# Mutating an antibody Fv against a TetR C-terminal domain protein

The target is a *Lacrimispora* sp. transcriptional regulator containing a Firmicutes-type TetR C-terminal domain, and the sequence shown may be just one domain of it. The site combines helical surfaces with a neighbouring loop.

Target sequence: MNTLSDIFDEEYTKIMGTLDDDMNSFDKLIETSRHLFRFIEESVPVELLSILYSSQIVKKGKKHLLDQQRVYYKVLQQIISEGQSRNQIKNDKSFWELSKIYAMQERAVLYDWCICEGNYPLSSYGIDLLEMFLKDIKID

Starting Fv: VH: QVQLQQSGAELMKPGASVKISCKATGYISTTLFIEWVKQRPGHGLEWIGEINPSVSWINYNEKFKGKATFTADTSSNTAYMQLSSLTSEDSAVYYCARGDGSSDDDFAYWGQGTSVTVSS VL: DIKMTQSPSSMYASLGERVTITCKASQDIEDYVSWFQQKPGKSPKTLIYRADELFDGVPSRFSGSGSGQDYSLTISSLEYEDMGIYYCLQDVVIPYTFGSGTKLEIK

This is the structural model for those sequences.
Amino acid sequence: MNTLSDIFDEEYTKIMGTLDDDMNSFDKLIETSRHLFRFIEESVPVELLSILYSSQIVKKGKKHLLDQQRVYYKVLQQIISEGQSRNQIKNDKSFWELSKIYAMQERAVLYDWCICEGNYPLSSYGIDLLEMFLKDIKID
Amino acid sequence: QVQLQQSGAELMKPGASVKISCKATGYISTTLFIEWVKQRPGHGLEWIGEINPSVSWINYNEKFKGKATFTADTSSNTAYMQLSSLTSEDSAVYYCARGDGSSDDDFAYWGQGTSVTVSS
Amino acid sequence: DIKMTQSPSSMYASLGERVTITCKASQDIEDYVSWFQQKPGKSPKTLIYRADELFDGVPSRFSGSGSGQDYSLTISSLEYEDMGIYYCLQDVVIPYTFGSGTKLEIK
């Protein structure tokens, strides 16, 4: 069975079709995350997300959560690569490295939300945290 | 049992355009991409790009931007690649490929190939 | 772009022999390597994905190995039907790139 992460990937892809092509690429990343976080806080039981993370943490070998052939990672690579070419995202790391870093930080916020039993607004406060963690990749 | 059926061979003149079809049997979903690959004798295999027909997401190899244009018709489970402004460098066999939907293999199934020959 | 350096470019081997084909990536690609077989006049056929996962229906004499930048395809005991051209592919970093191929012939 393709997992809860596959459902997230479908939501991620839906949002990309609604964003302005001329939008700043860092802002595009954050808005894409905001849509996913809104979907999660409205539609996904915290307990289900917690089970996903715990099962992936204990699994040995290849993990679907980290599988970079998921459309989620393809979208991140595309947005970041475009942002670097437009001088909107720093290029001191490759777009592939930054896609993994972005994904890691997004998971960190979602993990914290699970630990807090879903007791803060994910699509507002959670996005504020994500933006604070990732602001250093943005070109001023 | 996934099968990809491509359109037939094309003999084209320089400067023309050609459109190659790739029809998949079976289910198409938001997690399935159609990959396009070029093969010239003596030049191996080149990735042209990919399309997700369900959400019209497209990713081109930069080398082929402006040369290749992807479209799809989800009601017929058919993807298309148009090659424009044909030159002799475009003479090749073109493949489509697709993942199997439940694994991390985007190139699981391949079409039979479409030969394009550009001559004047 | 990630360069996939495949070797050898061609080889001859005897029936029953163990055959190894290698692919070196220009950077760590974290096991995102697929291997394909192409027979004359035919489309490529997937053998291995994710470095070591055997695609369904592929004979067990085929195996993949490697990590980081260095990957191999092994045929444990060569059979006549294994003649053809073999390609590796990295499919994690855009643009995806193929190795140049290895022609395998039986003597």

Every structure and binding outcome here is computed, and none is measured in an experiment. Binder residues are marked VH or VL and numbered sequentially along each chain, without an antibody numbering scheme. Each design is made from, and compared with, the best so far, called the template.

## Design 1: VL Val93→Pro

Does VL Val93→Pro make the binder stick better to the target?

Prediction: Yes, modelled binding improves.

In CDR-L3, proline rests against target Phe95 and Trp96, as valine does. The backbones of VL Val92 and Ile94 lose their hydrogen bonds to target Gln77, while VH Thr31 gains contact with target Asp9 and Glu10, and VH Val55 with target Gly17. The benefit may come from a small shift of the whole Fv. This becomes the template.

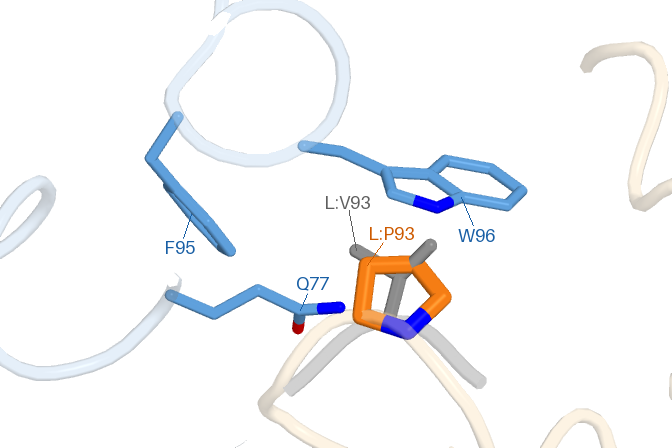
VL Val93→Pro, with the old side chain gray, the new one orange, and target Gln77, Phe95 and Trp96 blue. Only one of the repeated predictions is pictured each time, with dashes for its possible hydrogen bonds; a bond that most other predictions lack is treated as absent in the text.

## Design 2: VH Trp57→Phe

How would you characterise the impact of VH Trp57→Phe on the bound state?

Prediction: The modelled complex is stabilised.

This CDR-H2 tryptophan lies against target Met16 and Gln78. Phenylalanine keeps both and adds Val71, Lys74 and Val75, suggesting that the smaller ring settles better into this largely nonpolar helical patch. VH Thr31 loses its new contacts, and VH Glu35 its salt bridge to target Lys74. The mutation is carried forward.

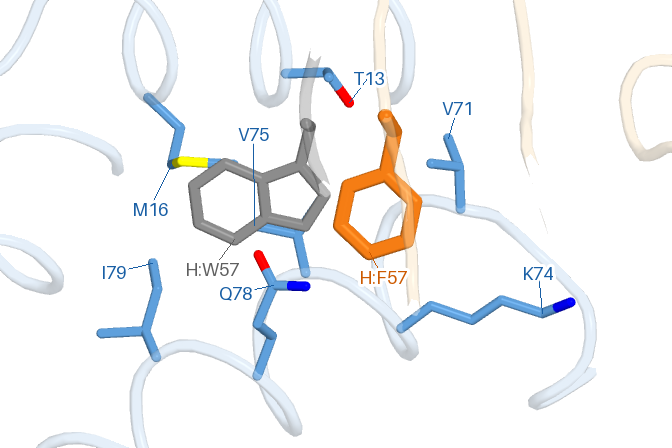
VH Trp57→Phe among target Met16, Val71, Lys74, Val75 and Gln78.

## Design 3: VL Glu53→Asp

Weaker or stronger: the binder with VL Glu53→Asp?

Prediction: Neither, as computed binding is about the same.

Both acids in this CDR-L2 position touch target Lys62 and form a salt bridge with it. The flexible lysine can probably accommodate the shorter side chain. The template is unchanged.

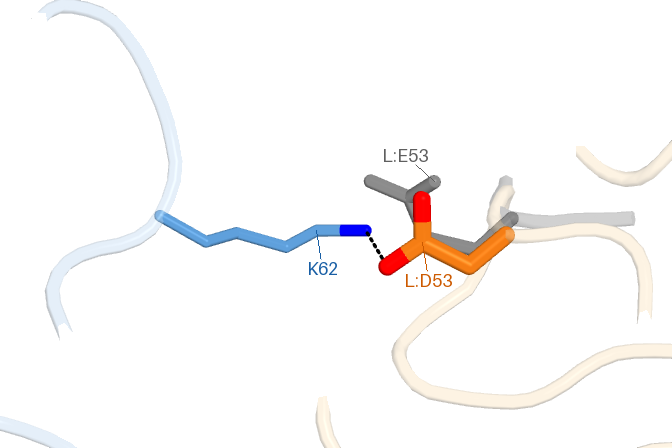
VL Glu53→Asp beside target Lys62.

## Design 4: VH Ile58→Tyr, VH Asp106→Thr, VL Pro93→Val, VL Ile94→Leu

Which word fits binding with these four mutations: stronger or weaker?

Prediction: Weaker.

In CDR-H3, VH Thr106 trades the aspartate's salt bridge with target Lys74 for a hydrogen bond to Gln69. VH Tyr58 keeps the backbone bond to target Gln78, and VL Val93 still meets target Phe95 and Trp96. VL position 94 moves its contact from target Phe95 to Gln77, and both it and VL Val92 regain backbone bonds there. The lost charge pair is a plausible cause, but it is not tested alone. None of these mutations is kept.

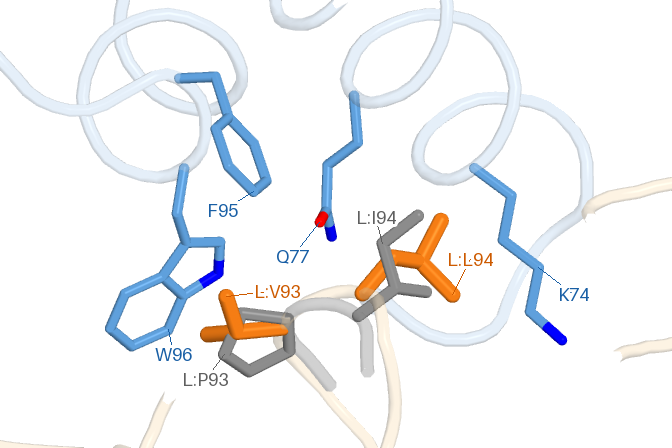
VL Pro93→Val and Ile94→Leu near target Lys74, Gln77, Phe95 and Trp96.

## Design 5: VH Asp106→Tyr, VL Glu30→Val, VL Tyr32→Gln, VL Glu53→Met

Where does this combination land relative to the template?

Prediction: Far below it.

In the template, VH Asp106, VL Glu30 and VL Glu53 pair with target Lys74, Lys100 and Lys62 respectively, and VL Tyr32 bonds to the backbone of target Gln68. The variant cannot be placed reliably, so its contacts are unknown. Removing so much polar chemistry probably hurts, though no single mutation can be blamed. The template stands.

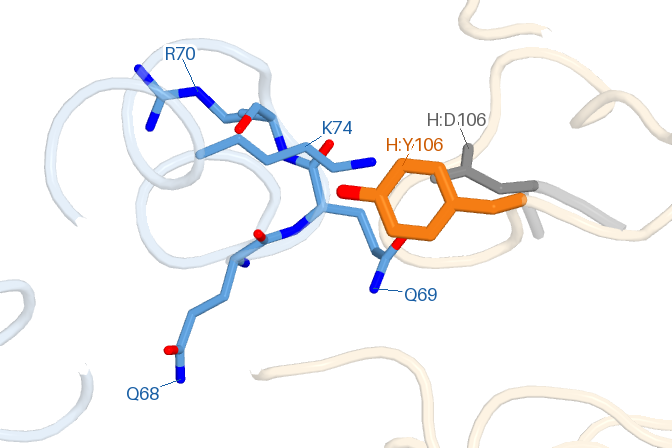
VH Asp106→Tyr, overlaid on the template's pose, near target Gln68, Gln69, Arg70 and Lys74.

## Design 6: VH Asp105→Ser

Does VH Asp105→Ser help the binder hold the target?

Prediction: No, expected binding stays roughly where it is.

This CDR-H3 aspartate has no consistent partner on the target, and serine only grazes target Gln69, so little seems to be at stake. The template keeps aspartate.

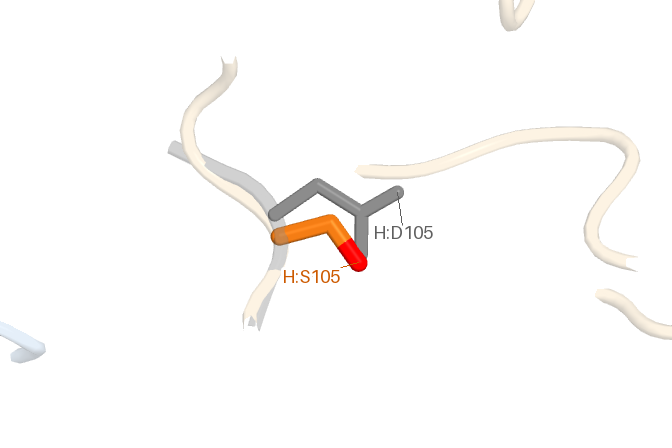
VH Asp105→Ser, with no target residue near enough to draw.

## Design 7: VH Asp104→Ser

What does VH Asp104→Ser do to the bound state?

Prediction: Its computed stability is essentially unaltered.

VH Asp104, also in CDR-H3, sits against target Asp67, another negative charge. Serine removes that pairing but only brushes target Asp67 and Gln69. Either the repulsion is mild or the lost contact offsets the relief. The mutation is not kept.

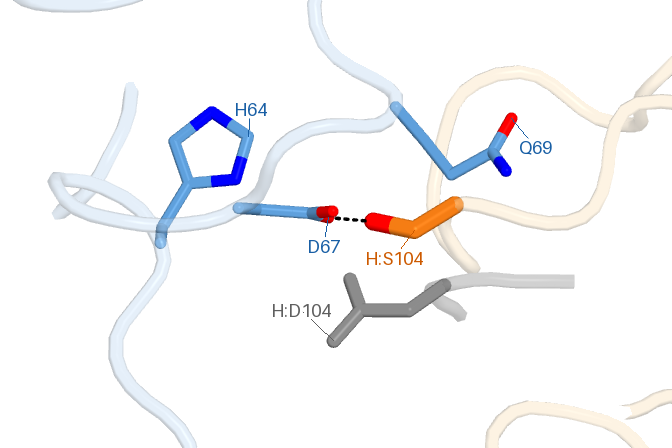
VH Asp104→Ser near target His64, Asp67 and Gln69.

## Design 8: VH Thr30→Lys, VH Asp104→Asn, VL Glu53→Asp, VL Pro93→Val

Is the binder weaker or stronger with these four mutations?

Prediction: Stronger.

In CDR-H1, VH Lys30 forms a salt bridge with target Asp6, where the template's threonine has no lasting contact. VH Asn104 removes the like charge beside target Asp67 and makes only glancing contact. VL Asp53 keeps the salt bridge to target Lys62, with less packing. VL Val93 stays against target Phe95 and Trp96, and its neighbours recover their backbone bonds to target Gln77.

Better charge matching and the restored bonds may both help, but their shares cannot be separated. This becomes the template, with all four mutations.

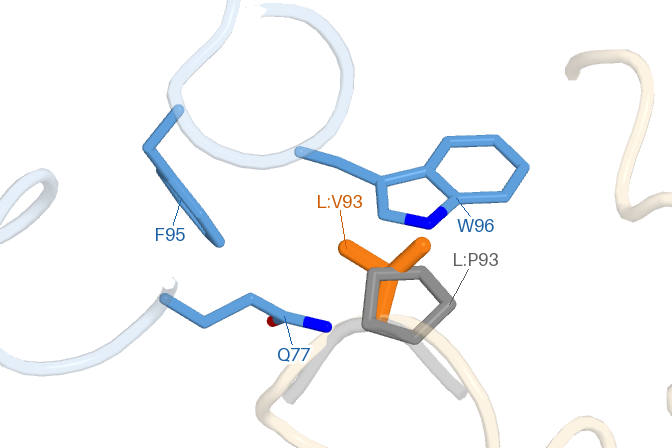
VL Pro93→Val beside target Gln77, Phe95 and Trp96.

## Design 9: VL Tyr32→Phe

Pick the word for the VL Tyr32→Phe variant's binding: stronger or weaker?

Prediction: Much weaker.

The CDR-L1 ring still lies on target Gln68 and Gln69, but without its hydroxyl it cannot bond to the Gln68 backbone. Hydrogen bonds from VL Glu30 to target Gln68 and from the VL Asp91 backbone to target Gln69 also disappear, as does the VH Lys30 salt bridge. The hydroxyl appears to anchor a wider polar network. Tyrosine stays.

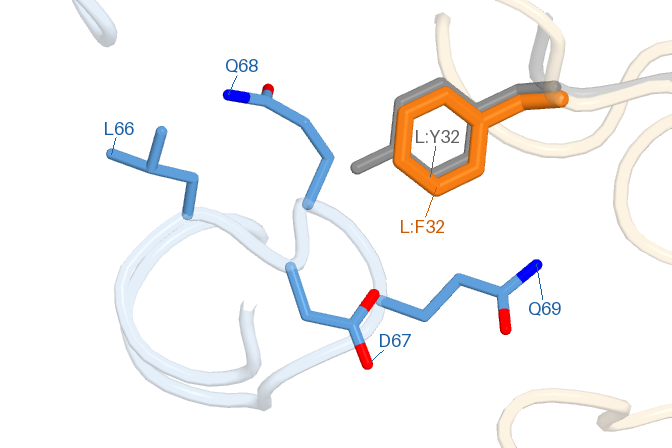
VL Tyr32→Phe against target Leu66, Asp67, Gln68 and Gln69.

## Design 10: VL Val93→Ala

Where does VL Val93→Ala fall relative to the template?

Prediction: Below it.

Alanine loses valine's contact with target Phe95 and Trp96 and scarcely reaches Gln77. A methyl group seems too small to cover this aromatic patch, and a new hydrogen bond from VL Tyr32 to target Asp67 does not compensate. Valine is retained.

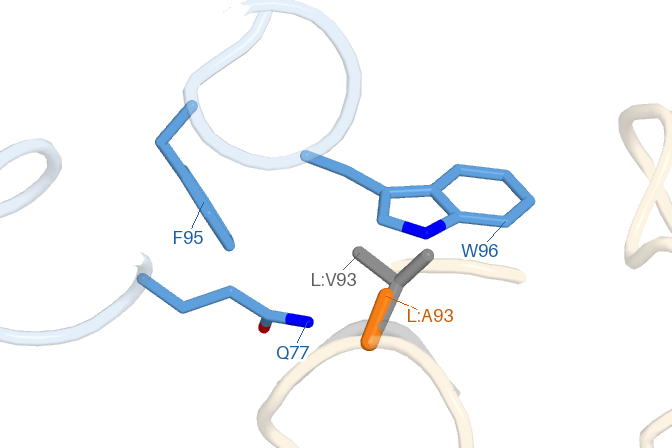
VL Val93→Ala near target Gln77, Phe95 and Trp96.

## Design 11: VH Phe57→Ile, VL Ile29→Tyr, VL Tyr32→Gln, VL Val92→Asn

Do these four mutations make the binder stick better?

Prediction: No, modelled binding is far worse.

They remove the VH Phe57 ring from its helical patch, the VL Tyr32 hydroxyl from target Gln68, and the nonpolar VL Val92 side chain from target Gln68 and Trp96. VL Ile29 has only marginal contact with target Trp96 in the template. No dependable bound arrangement emerges, so the cause is uncertain, although Design 9 makes the tyrosine's loss a suspect. The template is unchanged.

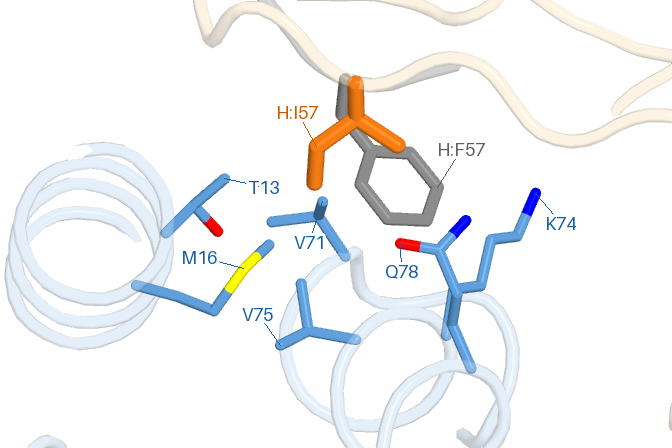
VH Phe57→Ile, overlaid on the template's pose, among target Thr13, Met16, Val71, Lys74, Val75 and Gln78.

## Design 12: VL Ile94→Phe

How does VL Ile94→Phe affect the bound state?

Prediction: The modelled complex is about as stable as before.

This CDR-L3 position keeps its backbone bond to target Gln77, while its side chain trades target Phe95 for Lys74 and Gln77. VH Asn59 loses a hydrogen bond to target Gln78. Gains and losses may cancel, and isoleucine stays.

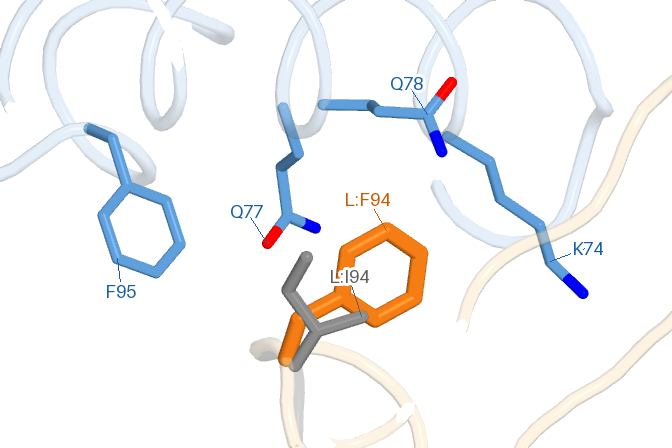
VL Ile94→Phe near target Lys74, Gln77, Gln78 and Phe95.

## Design 13: VL Asp53→Asn

Weaker or stronger: the binder with VL Asp53→Asn?

Prediction: Neither.

Neutral asparagine gives up the salt bridge and hardly contacts target Lys62, which now lies near the positive VL Arg50. VL Asp52 also pairs with that lysine, which may explain the tolerance. The template keeps VL Asp53.

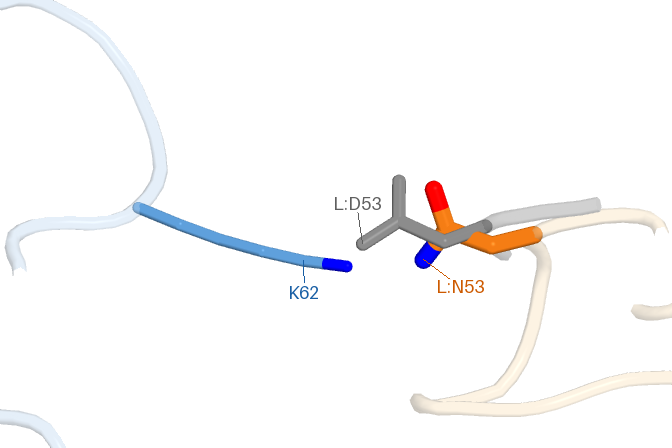
VL Asp53→Asn beside target Lys62.

## Design 14: VL Glu30→Leu

Which word describes binding with VL Glu30→Leu: stronger or weaker?

Prediction: Weaker.

Leucine preserves this CDR-L1 position's contact with target Trp96, but cannot reproduce the hydrogen bond to Gln68 or the salt bridge to Lys100. Although VL Tyr32 gains a bond to target Asp67, the carboxylate appears to matter more. Glutamate is retained.

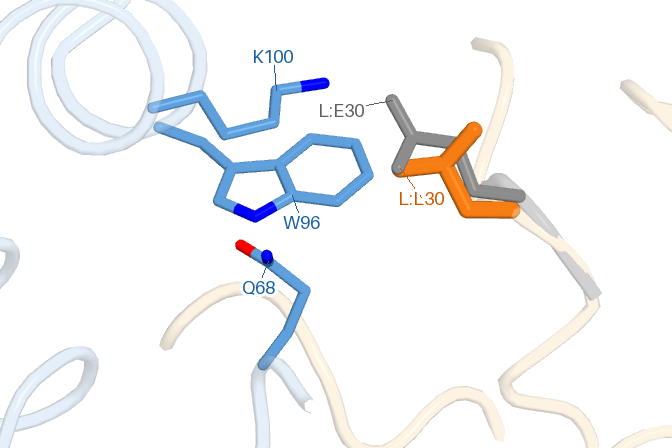
VL Glu30→Leu among target Gln68, Trp96 and Lys100.

## Design 15: VH Phe33→Trp, VH Glu50→Asp, VH Phe57→Ile, VL Asp28→Glu

Where does this combination stand against the template?

Prediction: Far below it.

VH Ile57 only skims target Val75 and Gln78, giving up the ring's broad contact. VH Asp50 keeps the salt bridge to target Lys74 but no longer packs against it. VH Trp33 still meets target Val71 and Lys74, and VL Glu28 remains at the fringe of target Trp96. VH Val55 loses contact with target Glu10, and VH Asn59 its bond to target Gln78. Looser CDR-H2 packing is a likely cause, though no mutation is isolated. The template stands.

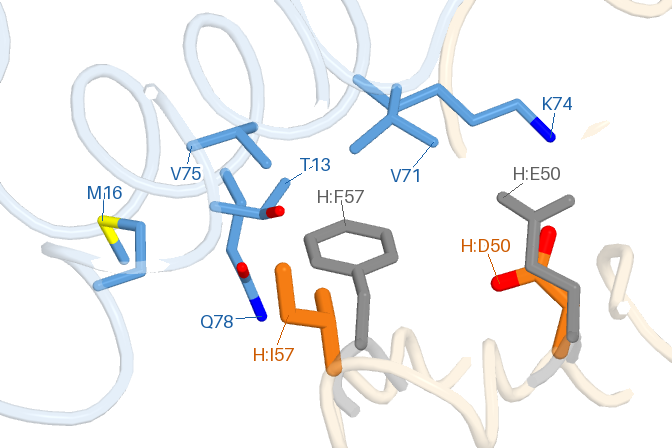
VH Phe57→Ile and Glu50→Asp near target Met16, Val71, Lys74, Val75 and Gln78.

## The final design

Design 8 is the best overall, with a confidently modelled interface and far better predicted binding than the start. It carries VH Thr30→Lys, Trp57→Phe and Asp104→Asn, plus VL Glu53→Asp. VL position 93 is back to its original valine.

Final Fv: VH: QVQLQQSGAELMKPGASVKISCKATGYISKTLFIEWVKQRPGHGLEWIGEINPSVSFINYNEKFKGKATFTADTSSNTAYMQLSSLTSEDSAVYYCARGDGSSNDDFAYWGQGTSVTVSS VL: DIKMTQSPSSMYASLGERVTITCKASQDIEDYVSWFQQKPGKSPKTLIYRADDLFDGVPSRFSGSGSGQDYSLTISSLEYEDMGIYYCLQDVVIPYTFGSGTKLEIK

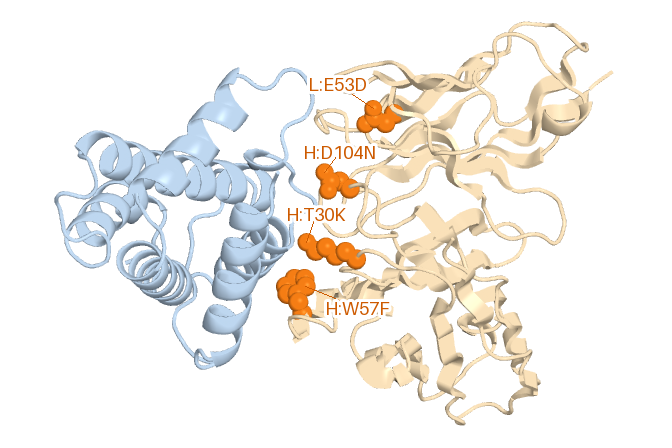
The final complex, with the target pale blue, the binder pale orange and side chains that differ from the start as orange spheres.

## What this target wants from a binder

Single mutations give the clearest guidance. The predictions favor phenylalanine over tryptophan at VH 57, against target Met16, Val71 and Val75. They favor tyrosine at VL 32, bonding to the target Gln68 backbone, and glutamate at VL 30, reaching target Gln68 and Lys100. VL 93 suits valine or proline, large enough to cover target Phe95 and Trp96.

Less directly, they favor acids at VH 50 and 106 around target Lys74, and perhaps lysine at VH 30 near target Asp6. VL 53, VL 94, VH 104 and VH 105 tolerate the single substitutions tried.

For predicted binding, avoid removing the VL Tyr32 hydroxyl, shrinking VL 93 to alanine or making VL 30 nonpolar. Be wary also of isoleucine at VH 57 and of replacing VH Asp106, since both occur only in combinations predicted to bind worse.